User: My target is a putative bacterial pre-16S rRNA nuclease.

Target sequence: MGHRGQDRGSGERSGRGGREPGGAASGGRPGPALGLDLGEARIGVAISDDARRVAVPLGTIRAGAPGDLRAVAELVAERGVTLVVVGHPVSMSGAAGEAARRAERFAEALRAVLDVPVVLRDERLSTAEAERALRRAGADARARRRSQDASSAAVILQAHLDATRGG

Starting minibinder, 64 residues: SIEEDLKRLKEIREDFKEKLRKLLEEFGGDRDDPDFIKRAKKITEKYRKEFDEALIKYLKRKAQ

Predicted structure:
């Protein structure tokens, strides 16, 4: 009974051997990733499938320690999350204001209470993709009305998954 | 100390994860089973108090 991976036809990997062991992508066995978009009163939450292909909105958490950190830790435990992605809101001018520093402090605190990686993801590119995704979703006002919370978290998470899955 | 606080947080987290893992195993991995959800909620409520107390202590010490 094989311990084989599987996946054929996922692309043209002609690569014969030559894969180096070790390295940054330990295991390569994904599991869901969690995306967080920190607002002042609420944190938007998104989650991916186990294969880390698609991010979807999950909901919101009320901001404020200790409850917000606890709620994230609960989700990580309950859903078997193996990666947490926190949006890093640097303005388009590059200024790292209080929101960016808050995200940095939040990620540091999460690292203290989690045993899975916590990474910061630059939101500047994610904003443009969120606009395109909302247009593709048919931009009837409903998706737009909710986009500021959980949908923004999903766009941040999706951008990270896209960047790390295939470059 | 900060190290003791972090150790306590880790212990609480690992105990919680193990209790949830065992519960999920009883339900064959079905996270959507209503009884699983109900029982997981009770485990979570018990954990929340311990975690919050330990986390507040850590955060206060870290802010000093």
């Amino acid at each position: 009974m094989g311990h084989r991976g599987q996946d054929r036809g996922s692309g043209e990997r002609s690569g014969r051997g030559g894969r180096e062991p070790g390295g940054a992508a330990s295991g390569g066995r994904p599991g869901p990733a969690l995306g967080l978009d920190l607002g002042e009163a609420r944190i938007g939450v998104a989650i991916s499938d186990d294969a880390r292909r698609v991010a979807v909105p999950l909901g919101t958490i009320r901001a404020g320690a200790p409850g917000d950190l606890r709620a994230v830790a609960e989700l990580v435990a309950e859903r078997g999350v193996t990666l947490v992605v926190v949006g890093h809101p640097v303005s388009m001018s590059g200024a790292a204001g209080e929101a960016a520093r808050r995200a940095e402090r939040f990620a540091e605190a999460l690292r203290a209470v989690l045993d899975v990686p916590v990474v910061l993801r630059d939101e500047r590119l994610s904003t443009a993709e969120a606009e395109r995704a909302l247009r593709r979703a048919g931009a009837d006002a409903r998706a737009r009305r909710r986009s500021q919370d959980a949908s923004s978290a999903a766009v941040i998470l999706q951008a990270h998954l896209d960047a790390t899955r295939g470059g | 100390s900060i190290e003791e606080d972090l150790k306590r947080l880790k212990e609480i987290r690992e105990d919680f994860k193990e209790k949830l893992r065992k519960l999920l195993e009883e339900f064959g991995g079905d996270r959507d089973d209503p009884d699983f959800i109900k029982r997981a909620k009770k485990i979570t409520e018990k954990y929340r108090k311990e975690f919050d107390e330990a986390l507040i202590k850590y955060l206060k010490r870290k802010a000093q």

What is the site like?

Reply: It is a mostly helical surface formed by target residues from A65 to E78 and from E108 to D115. Nonpolar side chains such as P66, L69 and V113 lie among charged ones, including R70, E74, E78 and D115. The binder has two helices joined by a loop. All structures and changes in binding here are computed, not measured.

User: What does the binder swap R31->D do to the strength of the complex?

Reply: It is predicted to weaken it, so the start remains the running best. The swap turns a positive charge in the binder's loop negative. Neither design has a reliable placement on the target, so contacts cannot explain the difference.

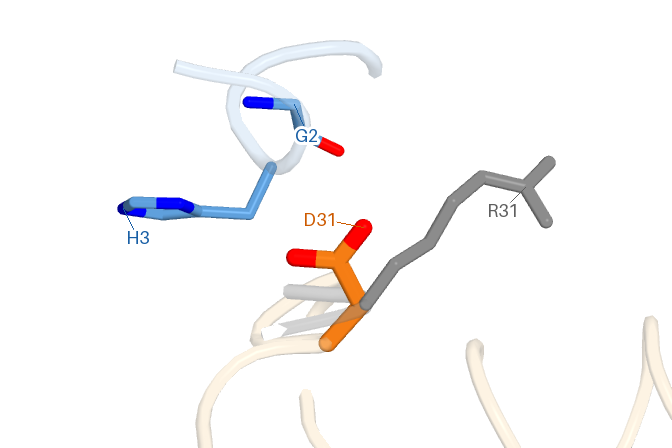
R31->D with target G2 and H3, the old binder laid onto the new pose, showing the old side chain in gray, the new in orange and target residues in blue. Here and below, any dashes link polar atoms that lie close in one sampled model; the text goes by what most predictions agree on, which may be fewer bonds.

User: Is the L9->V + A40->H design worth synthesizing if my goal is tighter binding?

Reply: Likely yes: predicted binding improves greatly, and this becomes the running best. The binder now takes a well-defined position, with V9 in helix 1 against target V113 and H40 in helix 2 against target E78. Valine may fit its nonpolar neighbor more neatly, and histidine offers more reach than alanine, but the swaps come together, so neither can claim the gain.

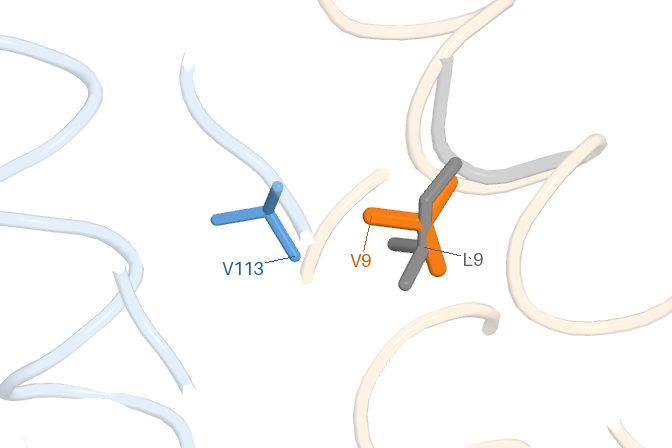
L9->V beside target V113, with the old binder laid onto the new pose.

User: With F16->P + Y58->R, would you call the result a stronger or weaker binder?

Reply: Much weaker, by prediction. Beforehand, binder F16 rests on target E74, A77 and E78, while Y58 grazes target A112; afterward, no clear binding arrangement emerges. Proline lacks the backbone hydrogen that a helix uses for bonding and may distort helix 1, though the arginine could also contribute.

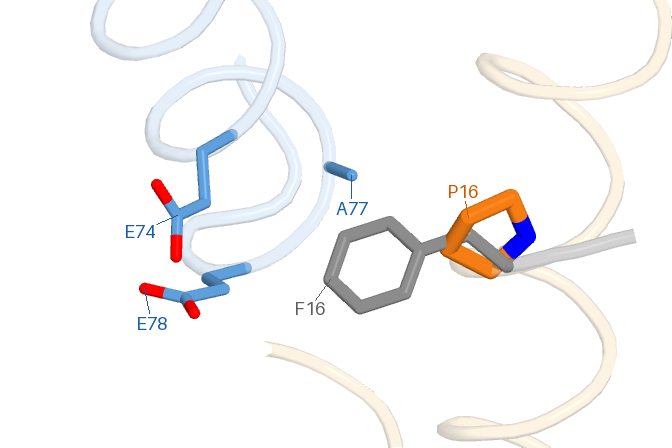
F16->P overlaid on the earlier pose, with target E74, A77 and E78.

User: What happens to binding in the E25->I + D52->W design?

Reply: It likely drops sharply. Binder E25 has no stable contact with the target, but D52 in helix 2 lies against target P66 and forms a salt bridge with target R70. Tryptophan removes that charge and adds considerable bulk, which may be why the binder's position becomes uncertain.

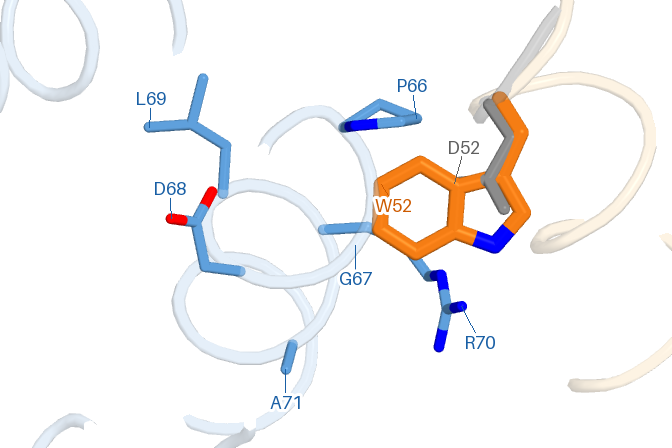
D52->W overlaid on the earlier pose, with target residues P66 through A71.

User: True or false: F16->V would cost the binder some of its binding to the target.

Reply: False; it gains predicted binding, and V16 joins the running best. Valine gives up the ring's contacts with target E74, A77 and E78. Elsewhere, binder Y58 settles onto target A112 and binder K62 onto target E108, while binder Y47 and F51 lose touch with target E74 and A73, respectively. A smaller side chain that, unlike proline, preserves backbone bonding may let the helices seat better.

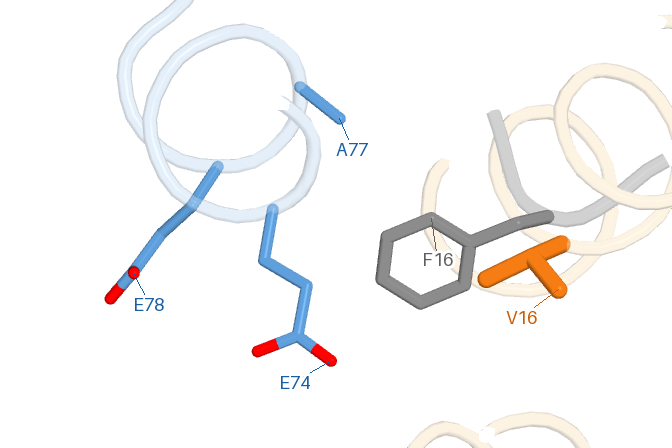
F16->V with target E74, A77 and E78.

User: Is binding better after E14->H + L55->F, or not?

Reply: No, it is computed to be far worse. H14 ends a close approach between two negative charges, binder E14 and target D115, but binder R13 loses its salt bridge to D115. Binder F55 keeps leucine's contacts with target P66 and L69 and also reaches V113. The larger ring may shift the binder unfavorably, although its effect is not isolated.

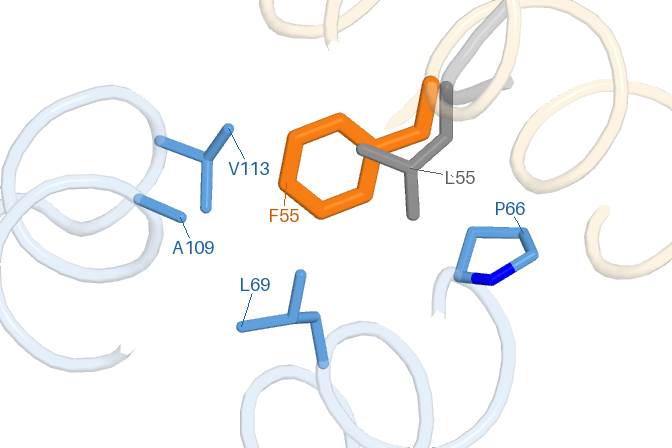
L55->F with target P66, L69, A109 and V113, the old binder laid onto the new pose.

User: What does R31->F + F51->E do to the strength of the complex?

Reply: It weakens the modelled complex greatly, leaving no dependable pose. In the running best, loop residue R31 only brushes target E78, while F51 in helix 2 leans on target R70. Glutamate might seem a natural partner for arginine, but a ring can cover its long side chain, and that packing may matter more here.

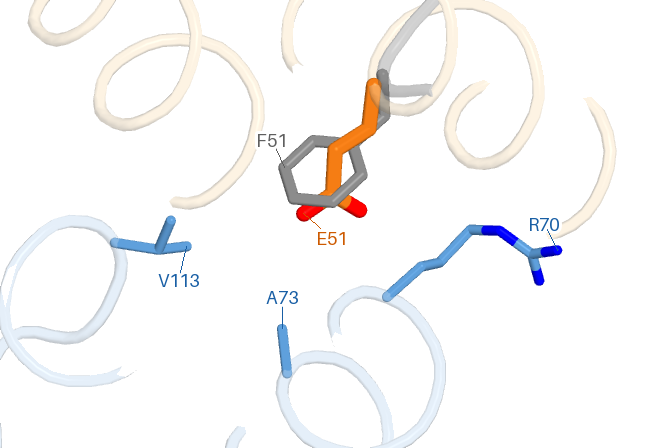
F51->E overlaid on the earlier pose, with target R70, A73 and V113.

User: For tighter binding, is L6->M + L59->E worth making?

Reply: No, it is predicted to bind far worse. Binder L6 normally meets target A112, and binder L59 meets target L69; the new design has no settled position. Methionine is a fairly mild replacement, so a charge facing nonpolar L69 is the likelier problem.

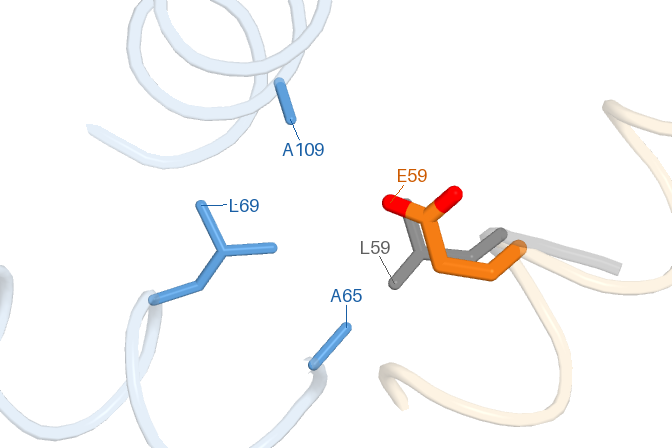
L59->E overlaid on the earlier pose, with target A65, L69 and A109.

User: Would Y58->L make a stronger or weaker binder?

Reply: A far weaker one, according to the prediction. Y58 in helix 2 sits against target A112, and with leucine there the binder cannot be placed reliably. This single swap suggests that being nonpolar is not enough, and that tyrosine's reach or flat ring matters.

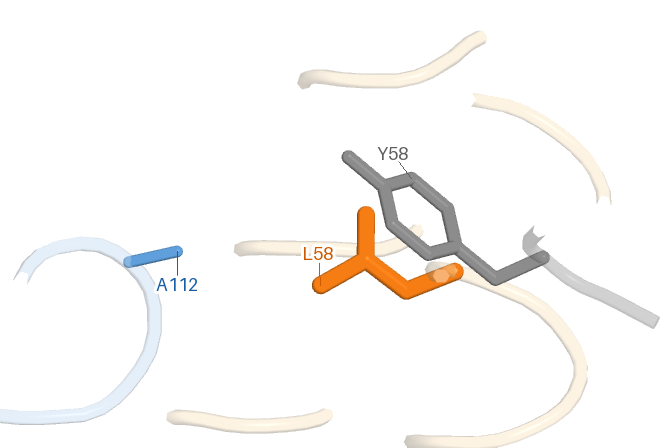
Y58->L with target A112.

User: What happens to binding with R13->N + F51->L?

Reply: It is expected to fall steeply. Binder R13 lies along target L114 and pairs with the charge of D115, while binder F51 covers target R70. After the swaps, the pose is uncertain. Asparagine is short and neutral, and leucine lacks an aromatic face, so either could be responsible.

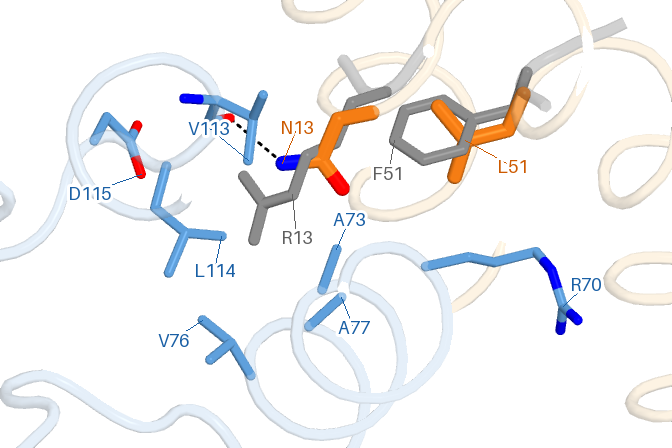
R13->N + F51->L with target residues including R70, A73, L114 and D115.

User: True or false: D52->Q would cost the binder some of its binding.

Reply: True, and the predicted loss is large, with no clear docking left. Glutamine remains polar but cannot reproduce the salt bridge from binder D52 to target R70, and it is longer beside target P66. Together with the tryptophan design, this points to a preference for a short, negative side chain.

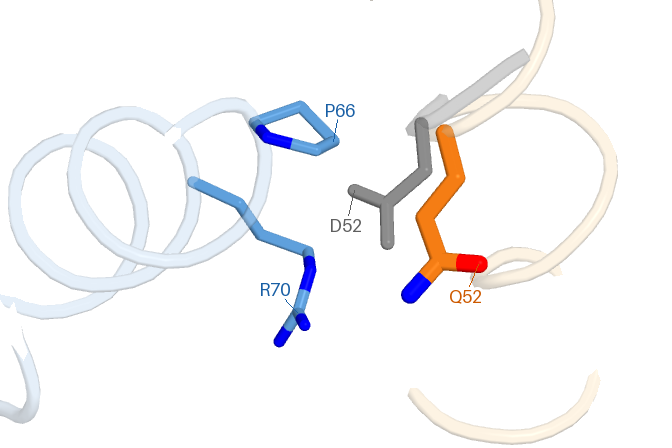
D52->Q overlaid on the earlier pose, with target P66 and R70.

User: Is binding better after K17->L + R48->Y, or not?

Reply: No, predicted binding is much worse. Binder K17 touches target A77 and forms a salt bridge with D115; binder R48 forms one with target E74, despite lying against positive R70. The swaps remove a charge pair from each helix, plausibly explaining why the binder no longer finds a definite position.

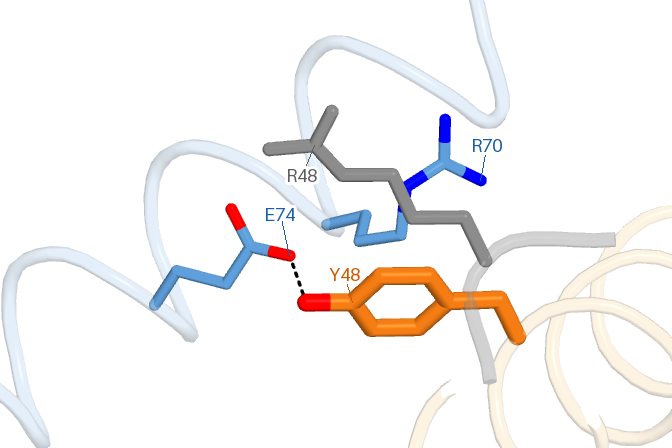
R48->Y with target R70 and E74.

User: How does L6->F + L59->S affect the strength of the complex?

Reply: It is computed to weaken it severely, and the placement becomes unreliable. Phenylalanine adds bulk where binder L6 meets target A112, while small, polar serine replaces the leucine against target L69. Both designs that alter these two leucines fare badly, but neither separates their roles.

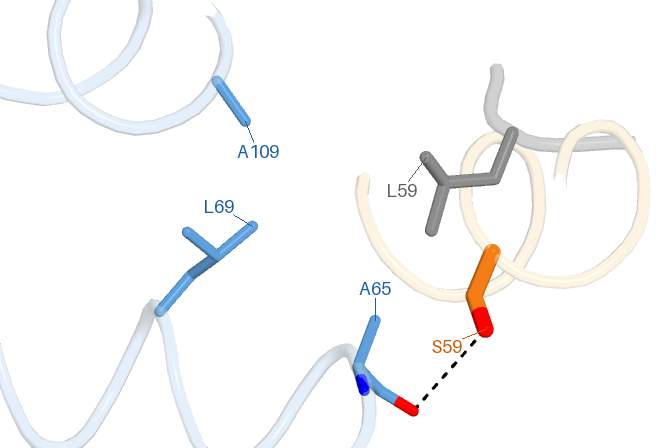
L59->S with target A65, L69 and A109.

User: Is K10->L + F51->E worth synthesizing for a tighter complex?

Reply: No, expect much poorer binding. Binder K10 only skims target A112 and V113, whereas F51 presses on target R70, and the new design lacks a trustworthy pose. Every design that replaces F51 suffers, which implicates the ring, though each includes a second swap.

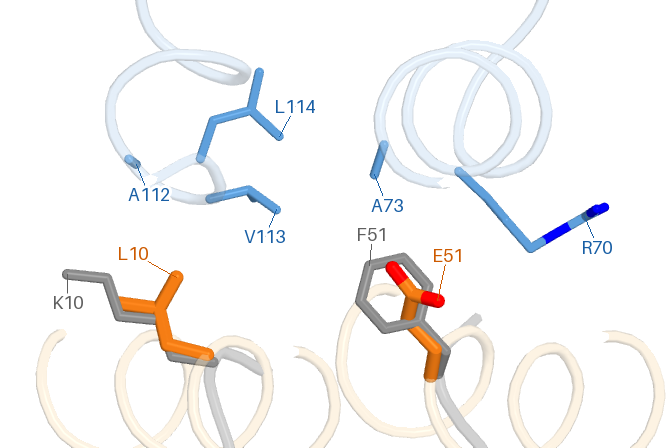
K10->L + F51->E overlaid on the earlier pose, with target R70, A73, A112, V113 and L114.

User: Would you call the binder stronger or weaker after L55->Q?

Reply: Far weaker in the prediction, with no firm placement. Binder L55 nestles against target P66 and L69, both nonpolar. Glutamine brings an amide that those side chains cannot hydrogen-bond with, so burying it there is probably costly.

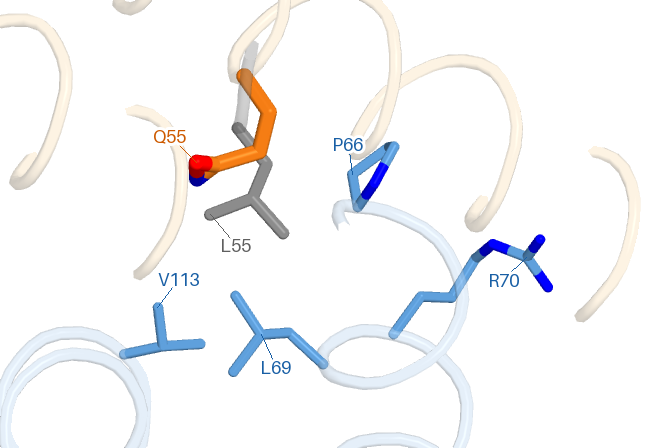
L55->Q overlaid on the earlier pose, with target P66, L69, R70 and V113.

User: What happens to binding in the E14->D + Y47->F design?

Reply: It is predicted to go up, making this the running best. Binder Y47 has no lasting target contact, whereas F47, without the hydroxyl, lies against target R70 and E74. Binder D14 stays near the like charge of target D115. Binder R13 trades its salt bridge with D115 for packing against it and a hydrogen bond to the backbone of target V113. Binder L20 also gains contact with target E78, while binder K62 leaves target E108. The ring's new packing is a plausible cause, but either swap may contribute.

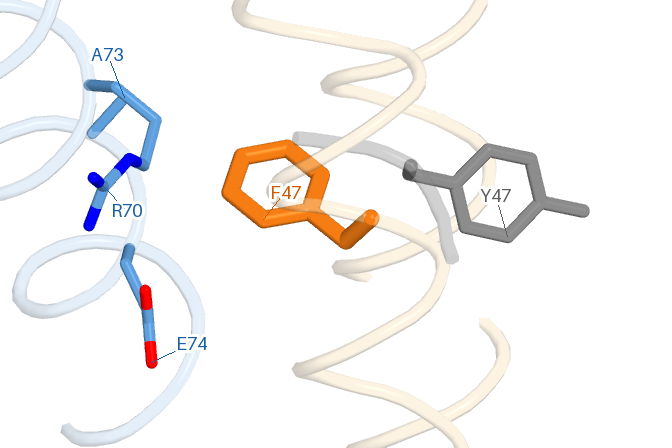
Y47->F with target R70, A73 and E74.

User: True or false: F47->R would cost the binder some binding.

Reply: True; much of the predicted binding is lost. Arginine keeps neither of the ring's contacts with target R70 and E74. Binder L20, T44 and F51 also part from target E78, E74 and A73, respectively, and new contacts from binder R13 to target V113 and binder K62 to target E108 do not compensate. Repulsion from R70 may outweigh any attraction to E74.

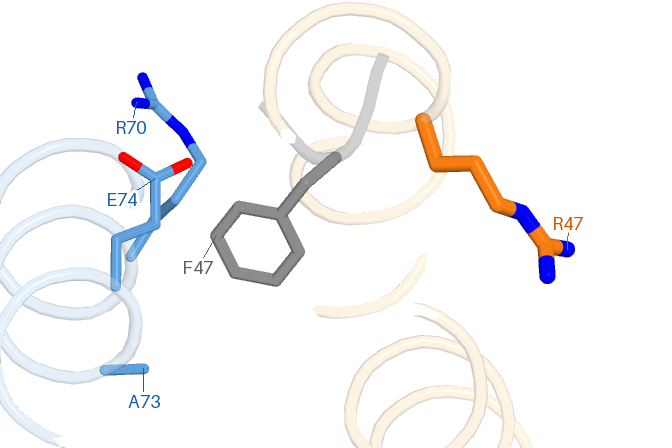
F47->R with target R70, A73 and E74.

User: Which design is best overall?

Reply: The one carrying L9->V + E14->D + F16->V + A40->H + Y47->F. It is predicted to bind far better than the start, with a confidently modelled interface.

Its sequence: SIEEDLKRVKEIRDDVKEKLRKLLEEFGGDRDDPDFIKRHKKITEKFRKEFDEALIKYLKRKAQ

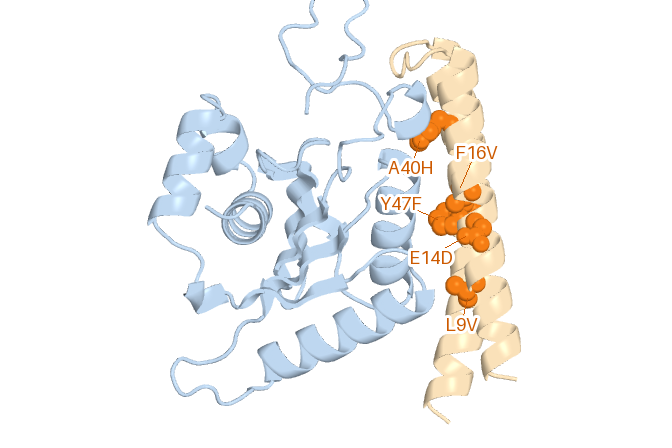
The whole final complex, with the target pale blue, the binder pale orange and side chains that differ from the start as orange spheres.

User: What does this target want from a binder?

Reply: The predictions favor nonpolar packing flanked by matched charges. On binder helix 2, that means phenylalanines at 47 and 51 around target R70, leucines at 55 and 59 on the target's P66 and L69 patch, and tyrosine kept at 58. Binder D52 pairs with target R70, and binder R48 with target E74.

On helix 1, they favor L6 and V9 against target A112 and V113, long positive side chains at 13 and 17 near target D115, and valine over phenylalanine at 16. Binder L20, R31 and H40 gather around target E78.

Single swaps argue against aspartate at 31, arginine at 47, glutamine at 52 or 55, and leucine at 58. Paired swaps suggest, less firmly, avoiding proline within a helix, extra bulk at 55, polar residues at 59 and loss of the ring at 51.